A minibinder against a bacterial ABM domain-containing protein

The site on this bacterial ABM domain-containing protein posed a mixed chemical problem. Its β-strands offered backbone groups that needed hydrogen-bond partners, while aromatic side chains lay close to histidines and acidic loops. A binder had to cover the nonpolar surface without stranding the polar groups around it.

Target sequence: MAATTDAGVKDSEPGMLHHTFDQDPDDPHAFVWSEVYANDAAFLAHLANPIVGDYLAKHAELGDGFSVEVYGTIGAECRSAMAATGLPLKIFETRCGYSRF

Starting binder, 93 residues: MSAYERRLAYRRRFLRAAALEAADAGLTVDLEKVIIVFAPIKPKSPNLRAMLRFAIEVMRAELERVGPSLPEIRAAYREQIEALERELARREQ

Predicted complex (target, then binder):
Amino acid sequence: MAATTDAGVKDSEPGMLHHTFDQDPDDPHAFVWSEVYANDAAFLAHLANPIVGDYLAKHAELGDGFSVEVYGTIGAECRSAMAATGLPLKIFETRCGYSRF
Amino acid sequence: MSAYERRLAYRRRFLRAAALEAADAGLTVDLEKVIIVFAPIKPKSPNLRAMLRFAIEVMRAELERVGPSLPEIRAAYREQIEALERELARREQ
Repeated sequence: MAATTDAGVKDSEPGMLHHTFDQDPDDPHAFVWSEVYANDAAFLAHLANPIVGDYLAKHAELGDGFSVEVYGTIGAECRSAMAATGLPLKIFETRCGYSRF
Repeated sequence: MSAYERRLAYRRRFLRAAALEAADAGLTVDLEKVIIVFAPIKPKSPNLRAMLRFAIEVMRAELERVGPSLPEIRAAYREQIEALERELARREQ
């Protein structure tokens, strides 16, 4: 990916709150993208960003077994956008719990 | 530790980071609505260095997106970039 994201353009995805590339502790050659969105609409905004198509193409070129796990409840629009990617998708809906900031 | 338990531990870390970003943006975070995504990838063996370079490019773009008003978050992204660069250098030797 070229460095196409403008410096200081925070408004492009203000609801994307975390985006890191983490190494799998059990396999030194495996990694995971870790992402946090404020809500379903923020996730949809990311899936609609044209740069995501570039990410998907790069992963198809370089890797194997790219897949997506979602924790939370996503709506029909996000499910349709994920289906359009063709990536395996698993959704883990929250049944109970809490978090302390 | 199961895959679920590992991802739950990551969830706790991510929620703290998300609260910092939301506070800077003036957003109220509703825990019932937060979406956490993990997207695992294993590069083909000859492509490992290229994948690391790509990840570094993405993280540099994220650093630019965050802007100067969040020094703690910028420092965290900078640390991630440096860690990836060290890993890339280690694998080129």

The starting binder laid its single strand between two target strands, with its first two helices covering the neighbouring surface and a third completing the fold. Every structure here, and every gain, loss or tie, was computed rather than measured. All changes were in the binder, and each mutant was compared with the best design so far.

1. Phe38→Leu scored about level with the starting design and was not kept. In the binder's strand, leucine covered the same target residues as the ring had, Val32, Ser34 and Tyr71, and preserved the backbone hydrogen bond to Glu69. The binder's Arg7 lost its salt bridge to that glutamate, with no evident net cost.

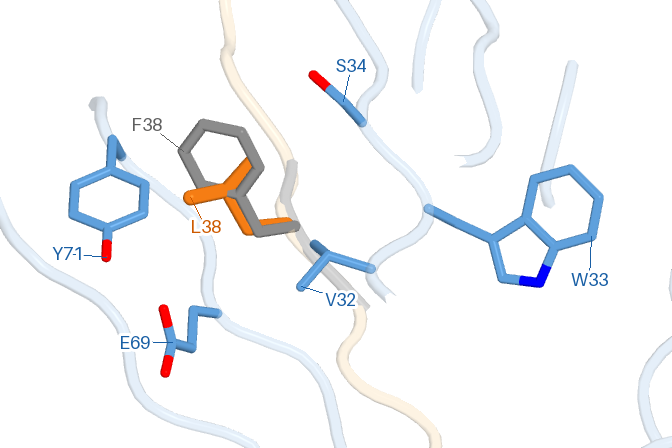
Phe38→Leu beside target Val32, Ser34, Glu69 and Tyr71, with the old side chain gray, the new one orange and target residues blue. The close-ups each come from a single predicted structure, whose polar contacts are dashed; the text follows the consensus of the predictions, so the two can differ.

2. Glu21→Arg gave a predicted gain and became the best design so far. From the first helix, glutamate had only grazed the target's Leu17, whereas arginine settled against it. The longer aliphatic stretch of arginine probably made a better cover for the leucine, since no new salt bridge appeared.

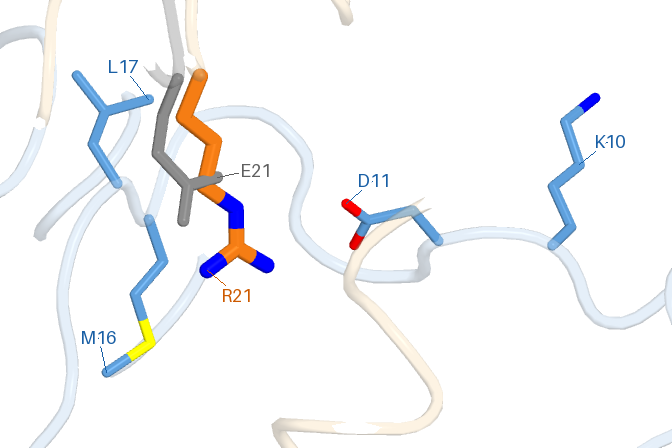
Glu21→Arg near target Asp11, Met16 and Leu17.

3. With Glu62→Val, the modelled interaction got weaker, and the change was dropped. In the second helix, glutamate had both touched the target's His19 and hydrogen-bonded to it; valine could only touch it. The binder's Arg65 also lost its bond to the backbone of target Met16. This patch seemed to prefer a polar partner.

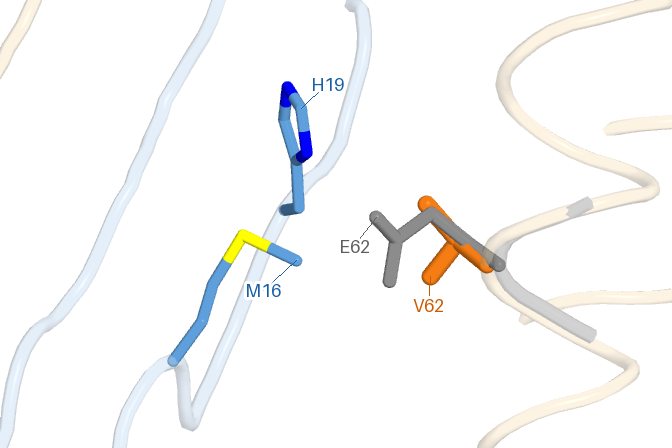
Glu62→Val with target Met16 and His19.

4. Leu84→Ala was predicted to diminish binding and was discarded. Leucine had reached from the third helix to the target's Phe21, a distance alanine could not span. The binder's Gln80 also lost its hydrogen bond to the Phe21 backbone, and Met59 left target Thr20. The leucine probably helped seat this whole region.

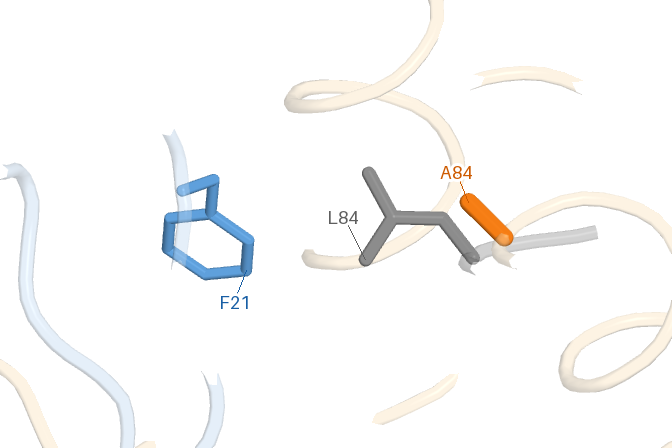
Leu84→Ala next to target Phe21.

5. Arg12→Gln made no appreciable difference to the prediction, so arginine stayed. This first-helix side chain had merely brushed the target's Arg100 and Phe101, and glutamine found no lasting partner. There was apparently little to lose here.

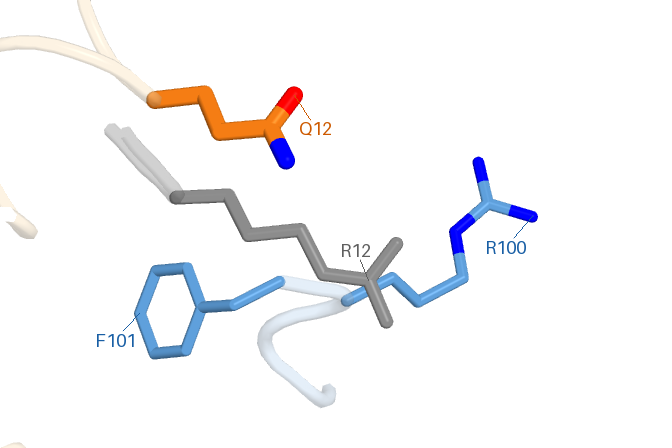
Arg12→Gln near target Arg100 and Phe101.

6. The predicted effect of Arg11→Tyr was neutral, and it was not retained. Arginine's hydrogen bond from the first helix to target Thr94 disappeared, and tyrosine made no persistent contact. The neighbouring binder residue Tyr10 gained a hydrogen bond to target Asp22, which may have compensated.

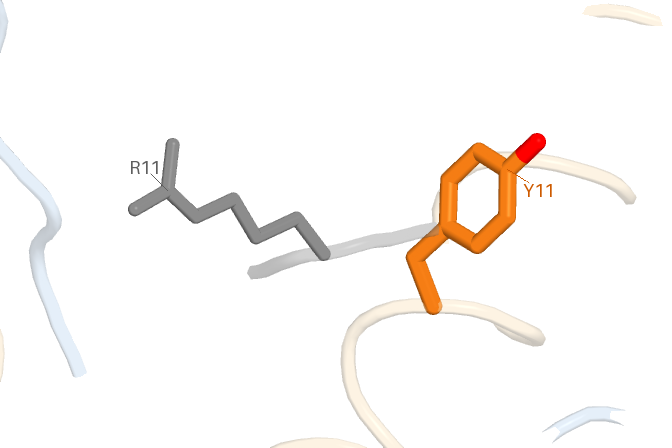
Arg11→Tyr, with the old binder laid onto the new pose and no target residue close enough to be drawn.

7. Arg6→Tyr scored much like the best design so far and did not replace it. Near the start of the first helix, a salt bridge to the target's Asp26 gave way to a ring resting against Pro25. That target loop seemed to accept either kind of partner.

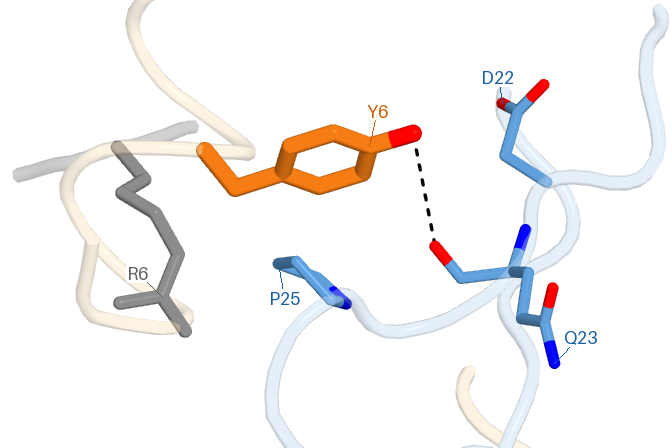
Arg6→Tyr near target Asp22, Gln23 and Pro25, with the old binder laid onto the new pose.

8. Phe38→Glu brought neither a predicted gain nor a loss, and was set aside. Glutamate lost contact with target Ser34 but still touched Val32 and Tyr71 and kept the backbone bond to Glu69. With both leucine and an acid tolerated, this strand position probably contributed more through its main chain than its side chain.

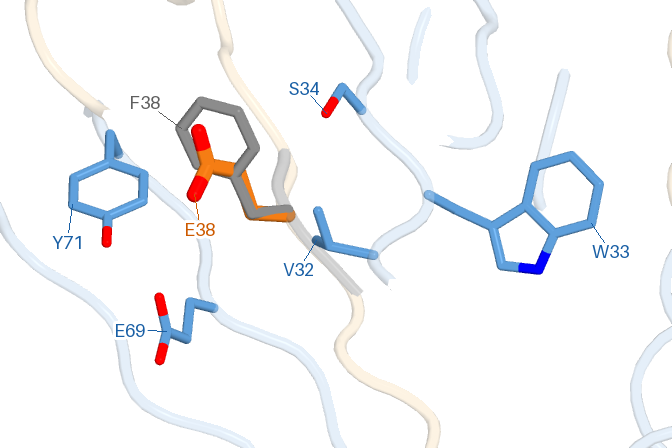
Phe38→Glu among target Val32, Ser34, Glu69 and Tyr71.

9. After Leu8→Gln, the modelled interaction was essentially unchanged, and leucine remained. Neither side chain engaged the target consistently from this spot in the first helix, which would explain why a switch from nonpolar to polar mattered so little.

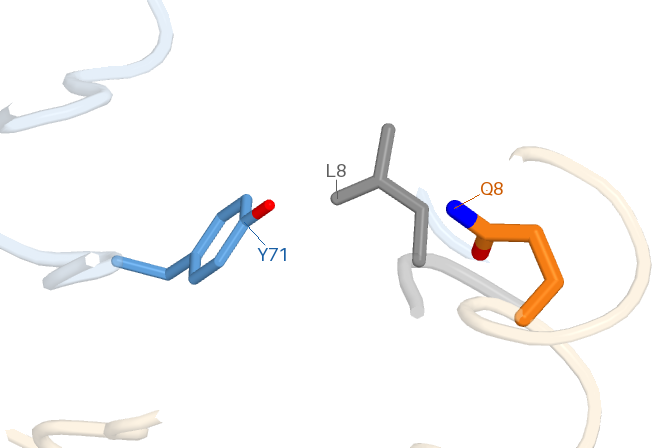
Leu8→Gln with target Tyr71.

10. Arg7→Ile also had a neutral predicted effect and was not adopted. Arginine, in the first helix, had lain against the target's Glu69 and Tyr71 and formed a salt bridge with the former. Isoleucine met target Val32 instead. As with the first mutant, that ion pair looked dispensable.

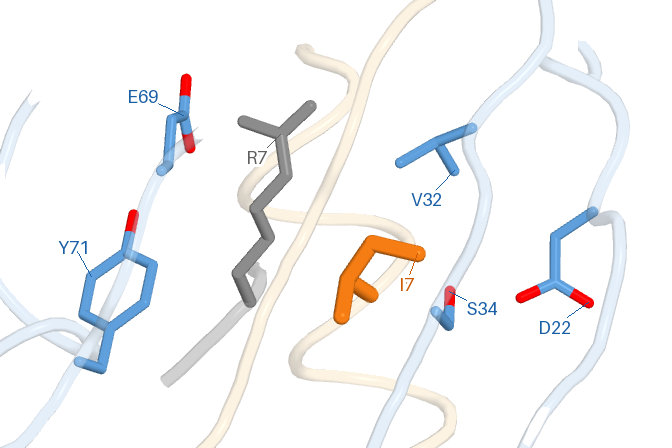
Arg7→Ile with target Val32, Glu69 and Tyr71.

11. Ile41→Val scored on a par with the best design so far, which stood. At the end of the binder's strand, isoleucine had nestled among target Phe21, Phe31, His59, Gly63 and Phe66. The shorter valine held on to His59, Phe66 and the backbone bond to Phe31, although the adjacent binder residues Pro40 and Lys42 lost their backbone bonds. The contacts did not explain why this cost so little.

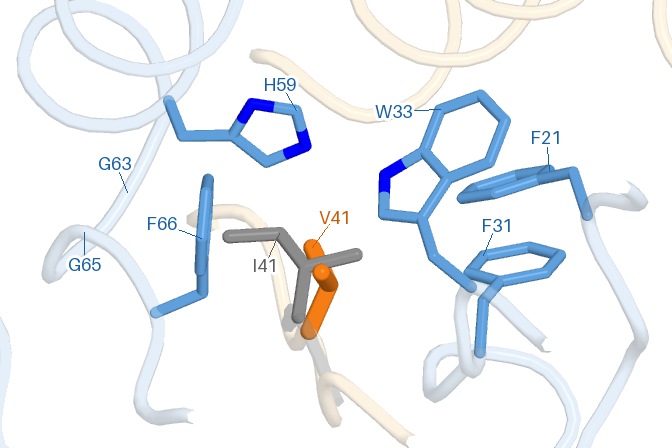
Ile41→Val among target Phe21, Phe31, His59, Gly63 and Phe66.

12. Asn47→Leu produced a large predicted loss and was rejected. In the loop before the second helix, asparagine had hydrogen-bonded to the backbone of target Leu62, at the end of a target helix. Leucine touched Lys58, His59 and Leu62 but could not make that bond, and the binder's Leu48 lost contact with target His29. The amide probably fixed the loop in a way that extra nonpolar contact could not.

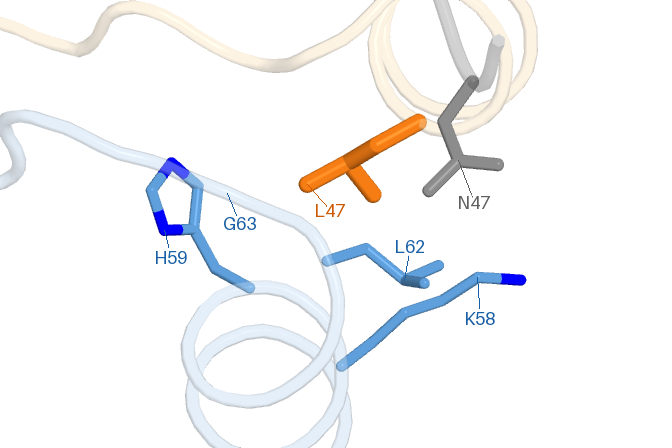
Asn47→Leu beside target Lys58, His59 and Leu62, with the old binder laid onto the new pose.

13. Pro40→Ile left predicted binding about where it was and was not carried forward. The strand's backbone bond to target Ser67 survived, and isoleucine added side-chain contact with Val32, Ser67 and Glu69. Small losses elsewhere, such as binder Leu48 leaving target His29, may have offset this.

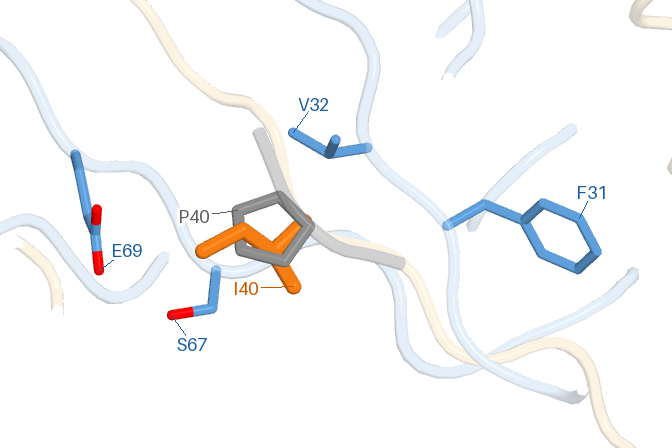
Pro40→Ile with target Val32, Ser67 and Glu69.

14. For Ala39→Leu, the modelled interaction grew neither stronger nor weaker, so alanine was kept. Both strand residues made a backbone bond to target Trp33 and touched Phe66. Leucine also reached the Trp33 side chain and Glu35, but the binder's Pro40 lost its bond to target Ser67. There seemed to be room for bulk, though no reward for it.

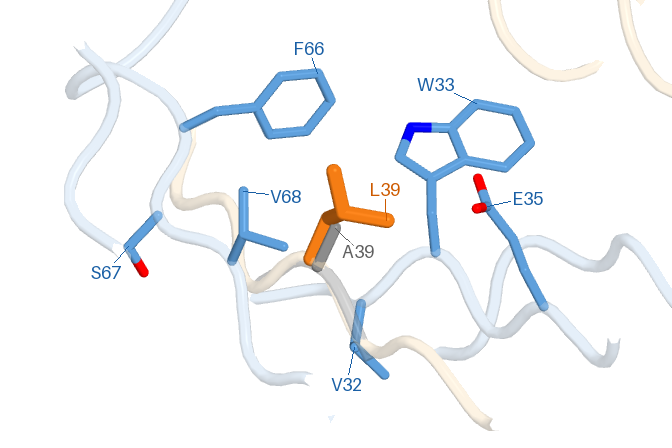
Ala39→Leu with target Trp33, Glu35 and Phe66.

15. Ile35→Trp scored below the best design so far and was abandoned. At the start of the strand, isoleucine had sat among target Asn39, Phe43, Gly72 and Ile74. Tryptophan kept the backbone bond to Tyr37, extended to Val70 and Cys78, and hydrogen-bonded to Asp40. However, the binder's Val37 lost contact with target Phe43, and Pro40 lost its bond to Ser67, suggesting that the indole disturbed the strand's seating.

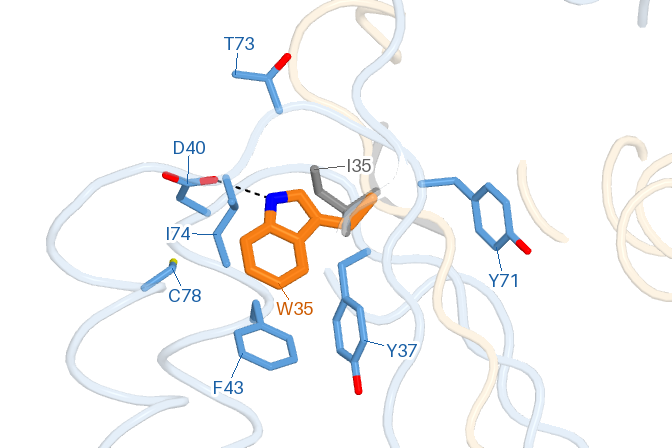
Ile35→Trp among target Tyr37, Asp40, Phe43, Ile74 and Cys78.

16. Ala55→Gly was predicted to boost binding and, together with Arg21, formed the new best design so far. Alanine's methyl group had pressed from the second helix against the target's Phe21 and Trp33, which glycine hardly reached. Instead, binder Phe54 met Trp33, Met59 met Phe21 and Glu87 met Gln23, while Ile41 left Phe21. Glycine usually destabilizes a helix, but here removing the methyl may have let its neighbours fit more closely around the target's rings.

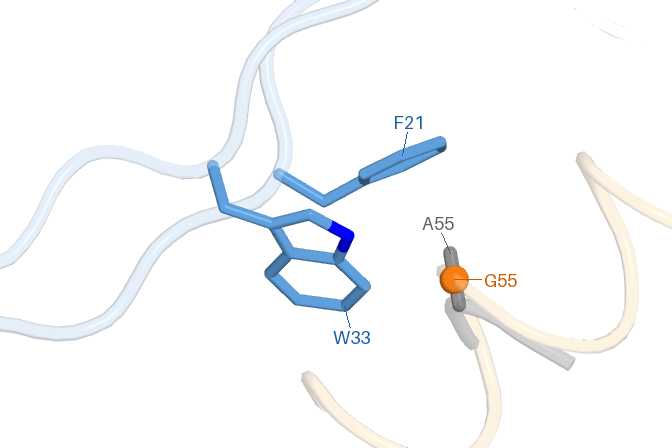
Ala55→Gly facing target Phe21 and Trp33.

17. Phe14→Asn had no clear predicted effect and was not kept. In the first helix, the ring had covered target His18 and Ser34. Asparagine gave up Ser34 but hydrogen-bonded to His18, and the binder's Arg13 gained a salt bridge to target Asp22. Polar contacts apparently made up for the lost ring.

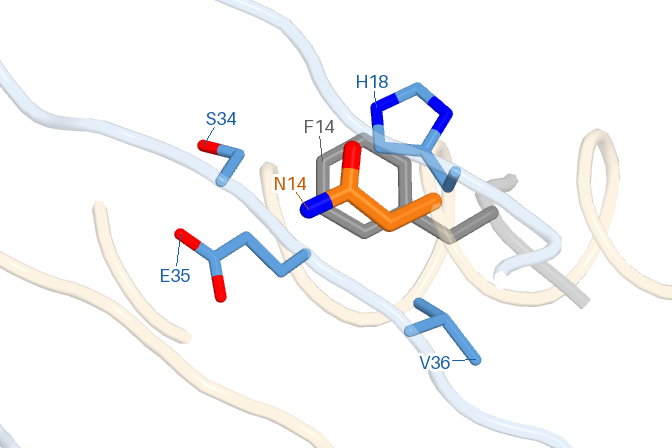
Phe14→Asn with target His18, Ser34 and Val36.

18. The predicted effect of Lys42→Pro was strongly negative, and lysine stayed. Just past the binder's strand, it had formed a salt bridge with target Asp27, lain along His29 and Ala30, and made a backbone bond to Asp64. Proline touched only Gly65, and the binder's Pro40 lost its bond to target Ser67. Proline has no charge or backbone NH and restricts the chain's conformation; any of these could have contributed.

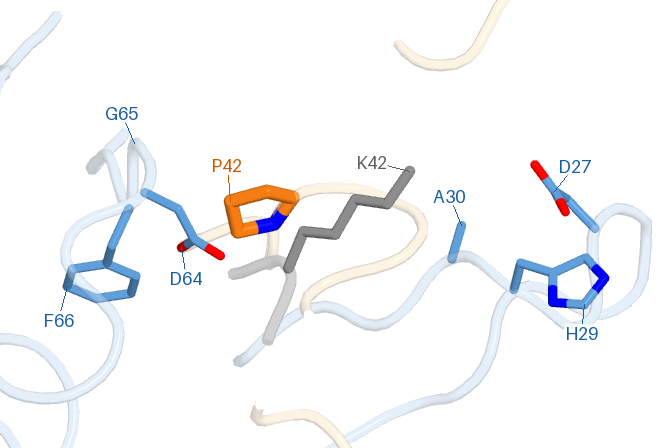
Lys42→Pro near target Asp27, His29, Ala30, Asp64 and Gly65.

19. Met59→Trp scored far below the best design so far and was discarded. Both side chains reached from the second helix to target Thr20 and Phe21, so the direct contacts did not explain the drop. In the binder's third helix, however, Tyr77 lost its hydrogen bond to the backbone of target His19, and Glu87 left Gln23. The rigid indole may have crowded a space that flexible methionine fitted.

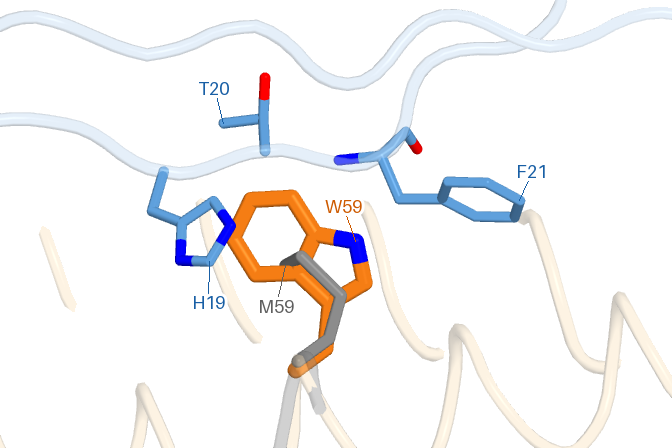
Met59→Trp with target His19, Thr20 and Phe21.

The best design overall carried Glu21→Arg and Ala55→Gly. It scored far above the starting design, and its interface was predicted with confidence.

Final binder: MSAYERRLAYRRRFLRAAALRAADAGLTVDLEKVIIVFAPIKPKSPNLRAMLRFGIEVMRAELERVGPSLPEIRAAYREQIEALERELARREQ

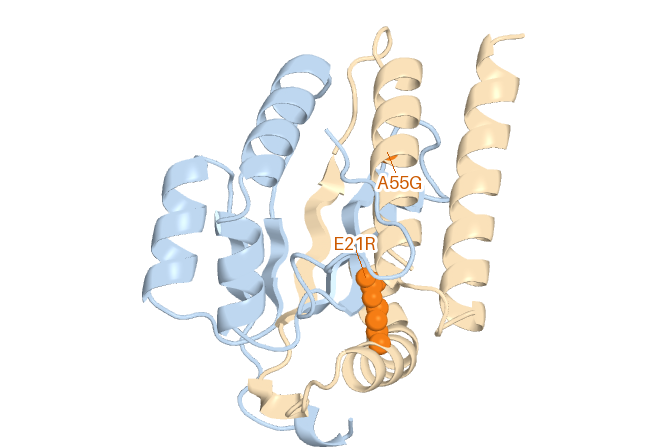
The final complex, with the target pale blue, the binder pale orange and the side chains that differ from the start shown as orange spheres.

The predictions favored a binder whose strand, residues 35 to 41, paired through its backbone with the target strands bearing Phe31 to Tyr37 and Ser67 to Tyr71. Side chains at binder positions 38 to 41 tolerated the substitutions tried, but position 35 preferred a compact branched hydrophobe to tryptophan. Beyond the strand, the models favored Lys42 reaching target Asp27 and Asn47 bonding to the backbone of target Leu62.

Around the target's Phe21 and Trp33, fit appeared to matter more than size: glycine at binder position 55, a flexible methionine at 59 and a leucine long enough to reach from 84. Glutamate was preferred at 62, facing target His19, and arginine at 21, lying over target Leu17. The other first-helix positions tested were permissive. The predictions argued most strongly against proline at 42, leucine at 47 and tryptophan at 59, and more generally against adding bulk at the expense of hydrogen bonds to the target's backbone.